The target is a DUF192 domain-containing protein from Armatimonadota: MMRFLLLSTLMMATFLPAGAGTQGPPDSSLRLYPLKDLRVVKVGLGKVTIPCWLMDTRAKQAEGMMYLTASEVPMDKGMLFAFPDAQPRSFYNRNVTFDLDLAYIDAQGVAFKRIVLKAKSEKSVPSEKPAKYVLEMRAGAFKKLGIKSGSKFSIPKDAVGK

The starting binder is a nanobody: EVQLVESGGRLVRTGGSLRLSCAASGFTSSIDVTGWFRQAPGKEREVVAAIFSSGGYTWHADFVKGRFTISRDNAKNTVYLQMNSLKPEDTAVYYCAASRYGVRNFYGDEYDYWGQGTQVTVSS

Co-folded model of the target and the binder:
Amino acid sequence: MMRFLLLSTLMMATFLPAGAGTQGPPDSSLRLYPLKDLRVVKVGLGKVTIPCWLMDTRAKQAEGMMYLTASEVPMDKGMLFAFPDAQPRSFYNRNVTFDLDLAYIDAQGVAFKRIVLKAKSEKSVPSEKPAKYVLEMRAGAFKKLGIKSGSKFSIPKDAVGK
Amino acid sequence: EVQLVESGGRLVRTGGSLRLSCAASGFTSSIDVTGWFRQAPGKEREVVAAIFSSGGYTWHADFVKGRFTISRDNAKNTVYLQMNSLKPEDTAVYYCAASRYGVRNFYGDEYDYWGQGTQVTVSS
Repeated sequence: MMRFLLLSTLMMATFLPAGAGTQGPPDSSLRLYPLKDLRVVKVGLGKVTIPCWLMDTRAKQAEGMMYLTASEVPMDKGMLFAFPDAQPRSFYNRNVTFDLDLAYIDAQGVAFKRIVLKAKSEKSVPSEKPAKYVLEMRAGAFKKLGIKSGSKFSIPKDAVGK
Repeated sequence: EVQLVESGGRLVRTGGSLRLSCAASGFTSSIDVTGWFRQAPGKEREVVAAIFSSGGYTWHADFVKGRFTISRDNAKNTVYLQMNSLKPEDTAVYYCAASRYGVRNFYGDEYDYWGQGTQVTVSS
């Protein structure tokens, strides 16, 4: 007995294997959003101003720091994830080959959890509380700047998630 | 690989209750977040609720808060959506979806696996 109806459904299910992402060397030409095309906003922390690439859309947020070399991310520059609402979030370091300092930040601009994401880690770390913003910097930057749980950031009004 | 199968969608009256199930099979230990989505005719797909495997944290969209509850039974690898006080505007195909790596926002960009959907219809 011949079964002629199975080929089309099988082909749709198998074109991209899930979980097949091997993490190779960094290559920023793979980015959908080159750093030069991202807005840079000024995030205040007391007397200090931190220039940050603004990740204000879902697609930018999904890419984050993927494929960058460490040398492309200065120790004094960050990546600010700005969301339209405060929600529990879960951040990871897939396709990022250097360690990151990360702060989960509430709607009032207060860091409530700070962590380190290890290079290439596919193990996410949950915020455990609603986060409106996330700040990522190269590991060591938070210690240098004194960023800890309770740190209050001044986030520009126009750094709005879409 | 993970497979997701929704069940429990049917016709219910306004004010009624319904529980949807999302049964996961395959490499289910890789799942970090499971979400429920819905799509009504002529509308964009929208996230309804999500549950994180780490910490057991849940989130619900404002338009269902107080009426819908997401939950998980780890022994059965099943995520539920309990829907109470149903309204005609809740009529939609409901999908479950799962992510391996976490979700930085709840839109579908970071969900790796999707079910086929189950129809929920709420009549007056």

The site is mostly loops, including target residues 84–92, R94 and the stretch from E122 to E128, alongside a helix bearing R58, Q61 and A62. The nanobody meets it mainly through CDR3, its third binding loop, with help from CDR1 and CDR2. Numbering is sequential along each chain and follows no antibody scheme.

All structures and binding effects here are inferred by computation rather than observed. Every substitution is in the binder, and each step is compared with the parent sequence, the best design up to that point.

## Step 1: position 103

V103 hydrogen-bonds to target S90, backbone to backbone. What does V103->F do? Predicted binding is far weaker, and no reliable pose emerges. The close backbone pairing probably leaves too little room for a ring.

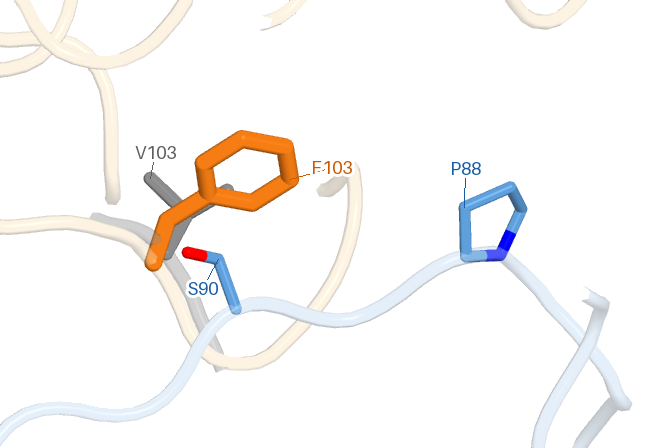
V103->F beside target P88 and S90, with the old side chain gray, the new one orange and target residues blue. Throughout, dashed lines are the polar contacts of just the one model drawn; only those that persist from model to model count as bonds in the text.

## Step 2: position 106

F106 rests against target Q87. How does F106->M fare? It is predicted to improve binding and joins the parent sequence. M106 packs against target Q87 and P88 and makes a backbone hydrogen bond with Q87, though binder N105 loses its bond to target Q61. A flexible chain may fit this loop better than a ring.

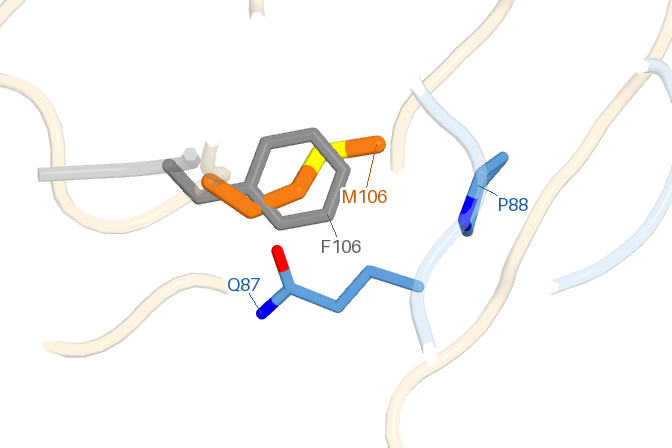
F106->M beside target Q87 and P88.

## Step 3: position 101

Y101 lies against target Y92, R94 and E122. What follows from the larger ring of Y101->W? Predicted affinity is essentially unchanged, so tyrosine stays. Tryptophan covers the same residues, suggesting that either aromatic face serves.

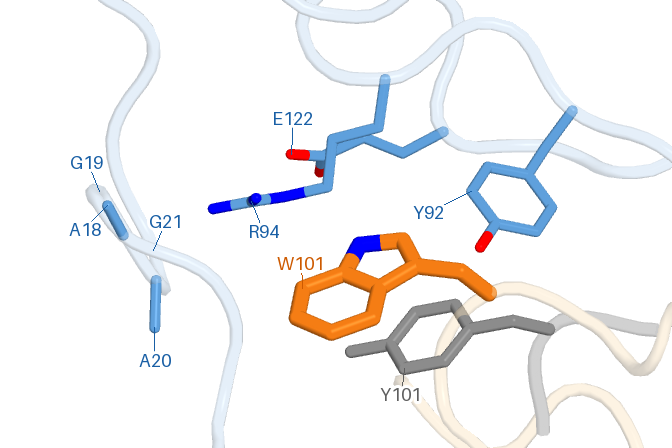
Y101->W beside target Y92, R94 and E122.

## Step 4: positions 57 and 100

Y57 in CDR2 contacts target P88 and E128, while R100 in CDR3 has no lasting contact. What happens with Y57->G/R100->K? Predicted affinity increases, and both are carried forward. Neither new residue steadily touches the target, but binder F52, N105 and E110 gain contacts with target R89, Q61 and A62, respectively. The loops may settle better, though neither substitution can be credited alone.

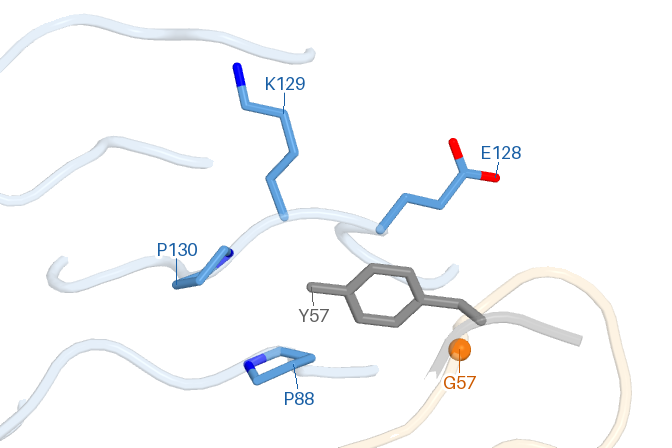
Y57->G beside target P88 and E128.

## Step 5: positions 32 and 107

D32 in CDR1 hydrogen-bonds to target S90 and S124. Y107 leans on target R58 and hydrogen-bonds to D85 and Q87. Where does D32->Y/Y107->W lead? Predicted binding is much weaker, with no dependable pose. Added bulk may disrupt the polar contacts at either position.

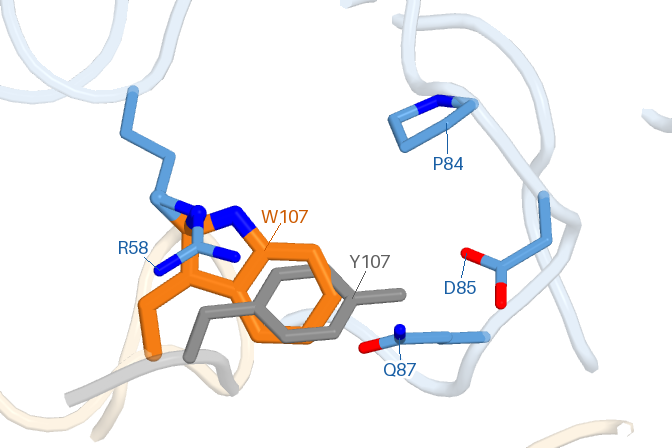
Y107->W beside target R58, D85 and Q87.

## Step 6: positions 54 and 59

In CDR2, S54 grazes target P126, and W59 covers target Q87 and P88. What is the effect of S54->F/W59->F? The pair is predicted to impair binding severely. The nanobody cannot be placed with confidence, so contacts offer no explanation.

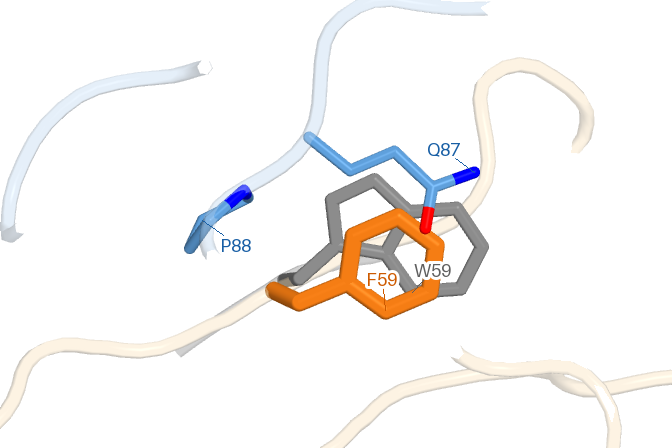
W59->F beside target Q87 and P88.

## Step 7: positions 32 and 101

D32 bonds to target S90 and S124, and Y101 meets target Y92, R94 and E122. What about D32->Y/Y101->F? Predicted affinity decreases sharply. F101 keeps its packing and adds a backbone bond with target S124. Y32 merely rests on that serine, and binder F52 leaves target R89 and S90. Losing aspartate's hydrogen bonds is the likelier cause, though it is not isolated.

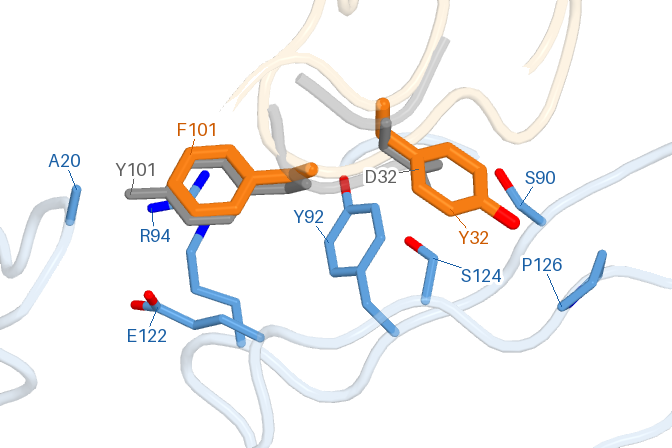
D32->Y/Y101->F beside target S90, Y92, R94, E122 and S124.

## Step 8: positions 54 and 101

S54 only brushes target P126, whereas Y101 sits against target Y92, R94 and E122. How does S54->W/Y101->S compare? Predicted binding is weaker. W54 packs against target P126 and E128, and S101 hydrogen-bonds to target R94, but binder F52 and V103 lose interactions with target S90. The new contacts apparently cannot make up for these and the missing ring.

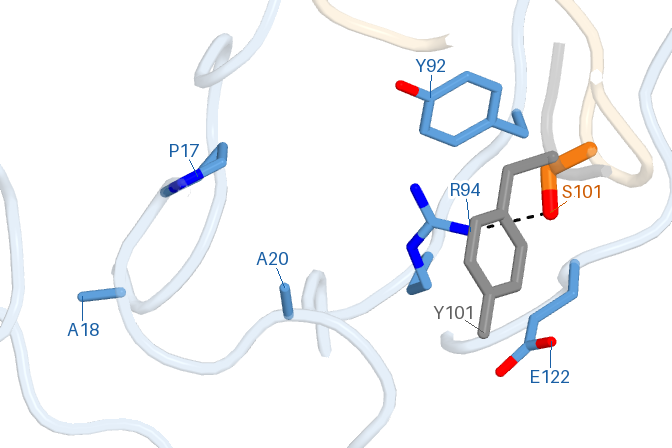
Y101->S beside target Y92, R94 and E122.

## Step 9: positions 33 and 55

V33 in CDR1 and G55 in CDR2 lightly touch target S90 and E128, respectively. What comes of V33->N/G55->K? Predicted affinity decreases greatly. Both new residues remain marginal contacts, but the nanobody shifts. Despite gains elsewhere, binder D32 loses its bonds to target S90 and S124, which may account for the decline.

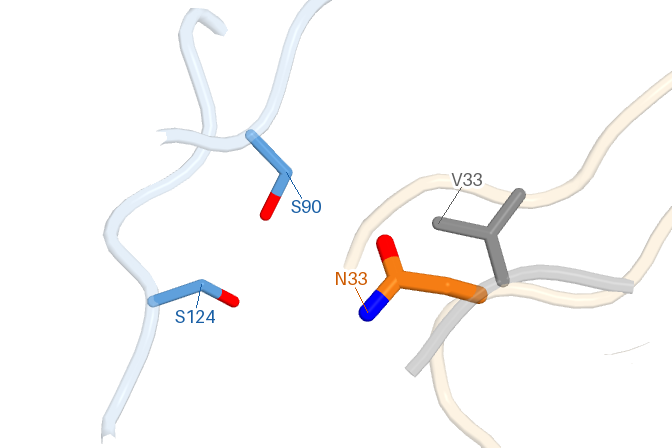
V33->N beside target S90 and S124.

## Step 10: positions 105 and 106

N105 contacts target R58 and F83 and hydrogen-bonds to Q61, while M106 lies on target Q87 and P88. What does N105->S/M106->L bring? Predicted binding is stronger, and this becomes the parent sequence. S105 only skims the target, and L106 keeps methionine's contacts, while binder Y107 loses its bond to target Q87. The contacts do not explain the gain, but leucine's lower flexibility may help.

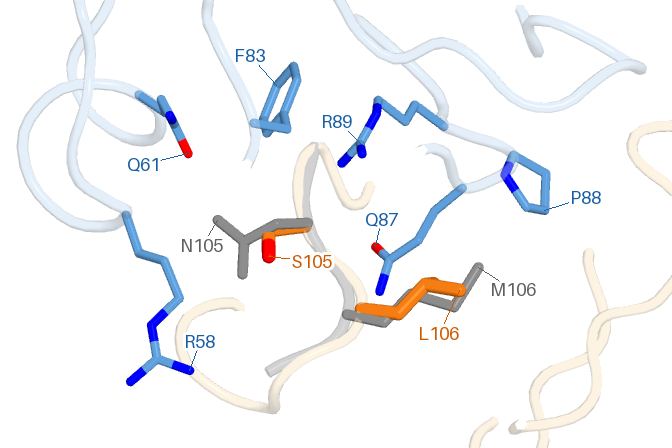
N105->S/M106->L beside target R58, Q61, F83, Q87 and P88.

## Step 11: position 104

R104 hydrogen-bonds to the backbone of target Q61 and Y92, bonds through its own backbone to target R89, and lies against target F91 and Y92. How does R104->W turn out? It is predicted to impair binding heavily, leaving no trustworthy pose. Tryptophan probably cannot reproduce arginine's reach and spread of hydrogen-bond donors.

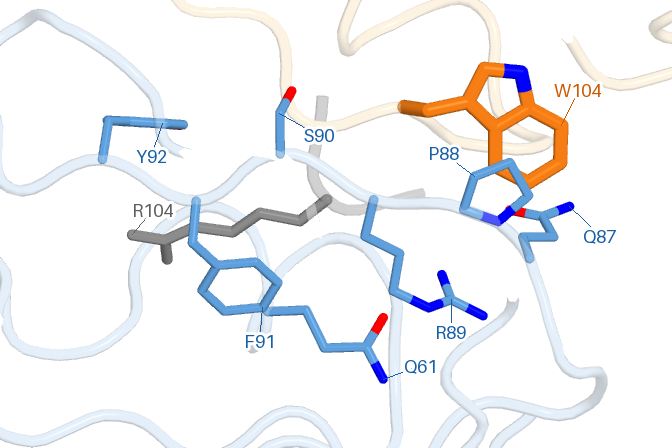
R104->W laid onto the parent's pose, beside target Q61, R89, F91 and Y92.

## Step 12: position 106

L106 packs against target Q87 and P88, with a backbone bond to Q87. What happens with L106->M? Predicted binding is far weaker. Methionine makes the same contacts, although binder D32 loses its bond to target S90. With S105 present, branched leucine seems to seat the loop better, but the contacts hardly explain so large a difference.

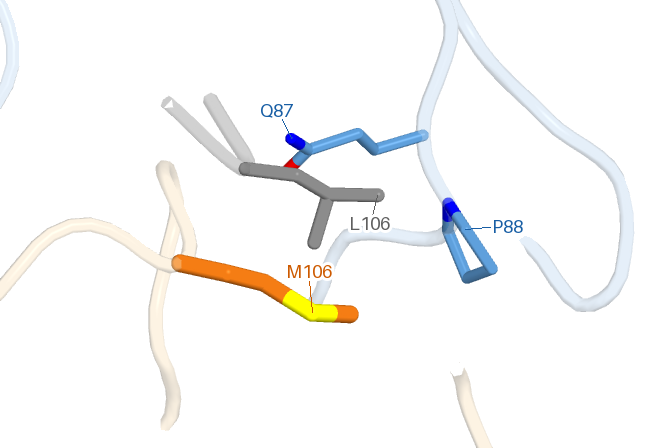
L106->M beside target Q87 and P88.

## Step 13: positions 54 and 103

S54 just reaches target P126, and V103 hydrogen-bonds through its backbone to target S90. What does S54->P/V103->L do? Predicted affinity decreases steeply. P54 has no lasting contact, and L103 keeps only the backbone-to-backbone bond, although binder R104 gains packing. Proline may constrain CDR2, or leucine may crowd the pairing.

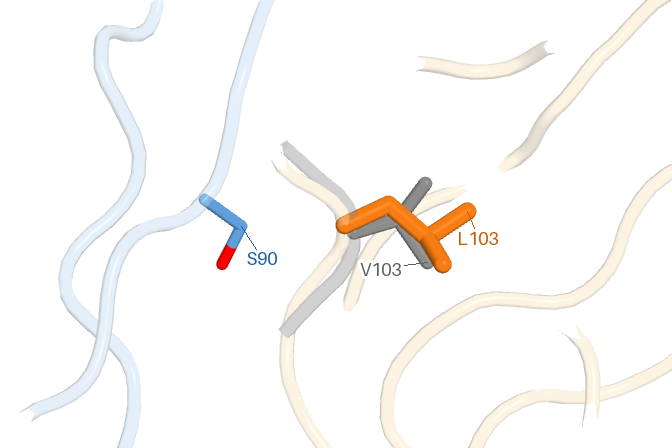
V103->L beside target S90.

## Step 14: position 102

G102 makes glancing contact with target S90, Y92 and S124. What follows from G102->Y? Predicted binding is much weaker, and no convincing pose is found. The loop may need glycine's small size or backbone freedom here.

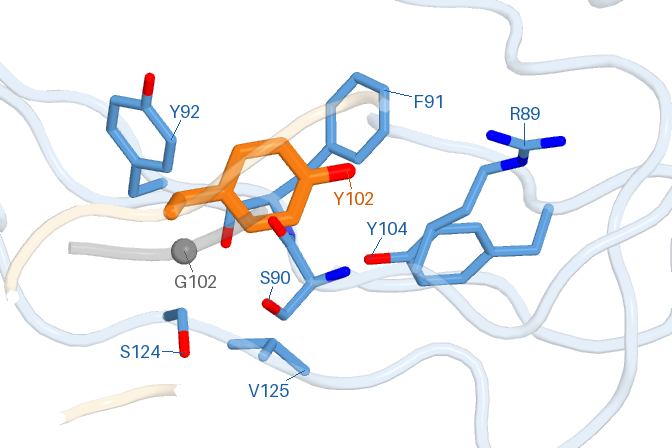
G102->Y laid onto the parent's pose, beside target S90, Y92 and S124.

## Step 15: position 33

V33 scarcely meets target S90. How does V33->W fare? It is predicted to impair binding. W33 packs against target P88 and hydrogen-bonds to S90, but binder F52 trades target P88, R89 and S90 for P126. Tryptophan seems to displace a useful neighbor.

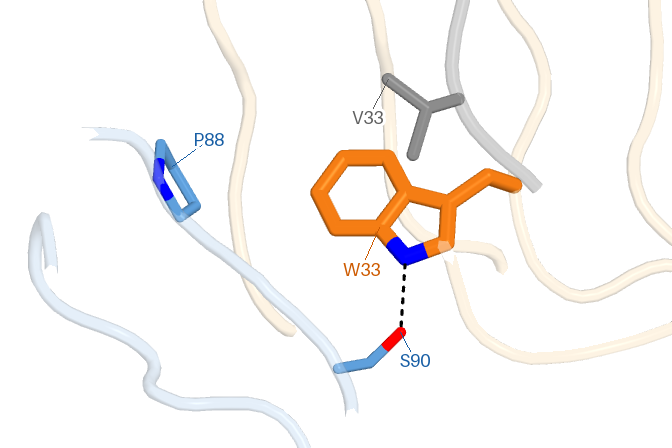
V33->W beside target P88 and S90.

## Step 16: position 112

D112 in CDR3 has no persistent target contact. What is the effect of D112->I? Predicted binding stays about level, and aspartate is retained. Isoleucine makes no stable contact either, which probably explains the indifference.

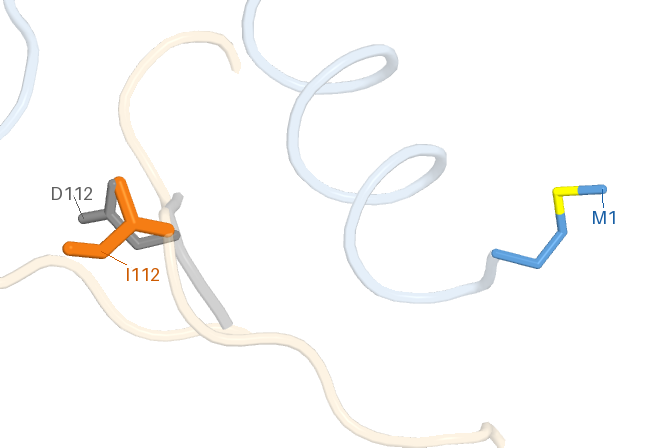
D112->I with target M1.

## Step 17: position 101

Y101 packs against target Y92, R94 and E122 and, in this parent, hydrogen-bonds to R94. Where does Y101->P lead? Predicted affinity decreases sharply. Proline only grazes the target, and binder F52, R104 and D109 lose packing against target S90, Y92 and R58, respectively. Removing the aromatic face while restricting the backbone likely disturbs the wider interface.

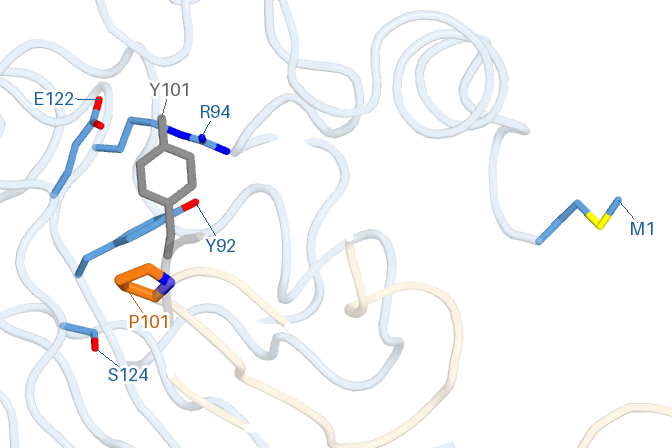
Y101->P beside target Y92, R94, E122 and S124.

## What the predictions favor

The best design overall comes from step 10: EVQLVESGGRLVRTGGSLRLSCAASGFTSSIDVTGWFRQAPGKEREVVAAIFSSGGGTWHADFVKGRFTISRDNAKNTVYLQMNSLKPEDTAVYYCAASKYGVRSLYGDEYDYWGQGTQVTVSS

It carries Y57->G/R100->K/N105->S/F106->L. Its predicted binding is far stronger than that of the starting nanobody, and its interface is modelled with moderate confidence.

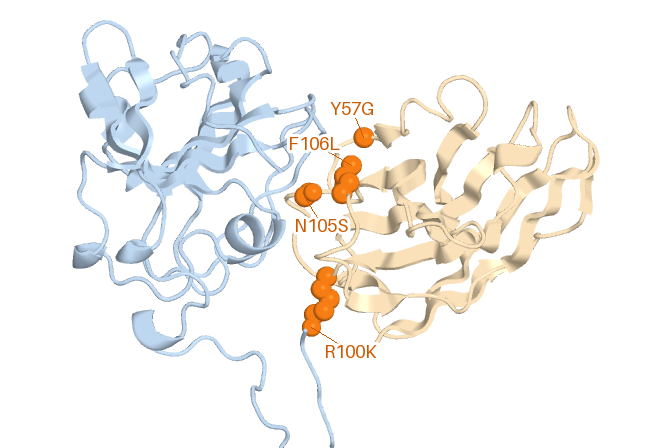
The final complex, with the target pale blue, the binder pale orange and side chains that differ from the start as orange spheres.

The predictions favor a CDR3 fitted closely to the target loop from Q87 to Y92. In the binder, that means tyrosine or tryptophan at 101, glycine at 102, compact valine at 103, arginine at 104 to reach the target backbone, and leucine at 106 alongside serine at 105. Binder Y107 and D109 hold target R58, the latter by a salt bridge, and binder E110 hydrogen-bonds to target Y92, though none of these is varied alone.

Outside CDR3, the favored binder keeps small, polar D32 bonded to target S90 and S124, and aromatic F52 and W59 against target P88. Glycine at 57 is favored together with lysine at 100. The predictions argue against added bulk at binder positions 33, 102 and 103, against proline at 101, and against new contacts made at the expense of those around target S90.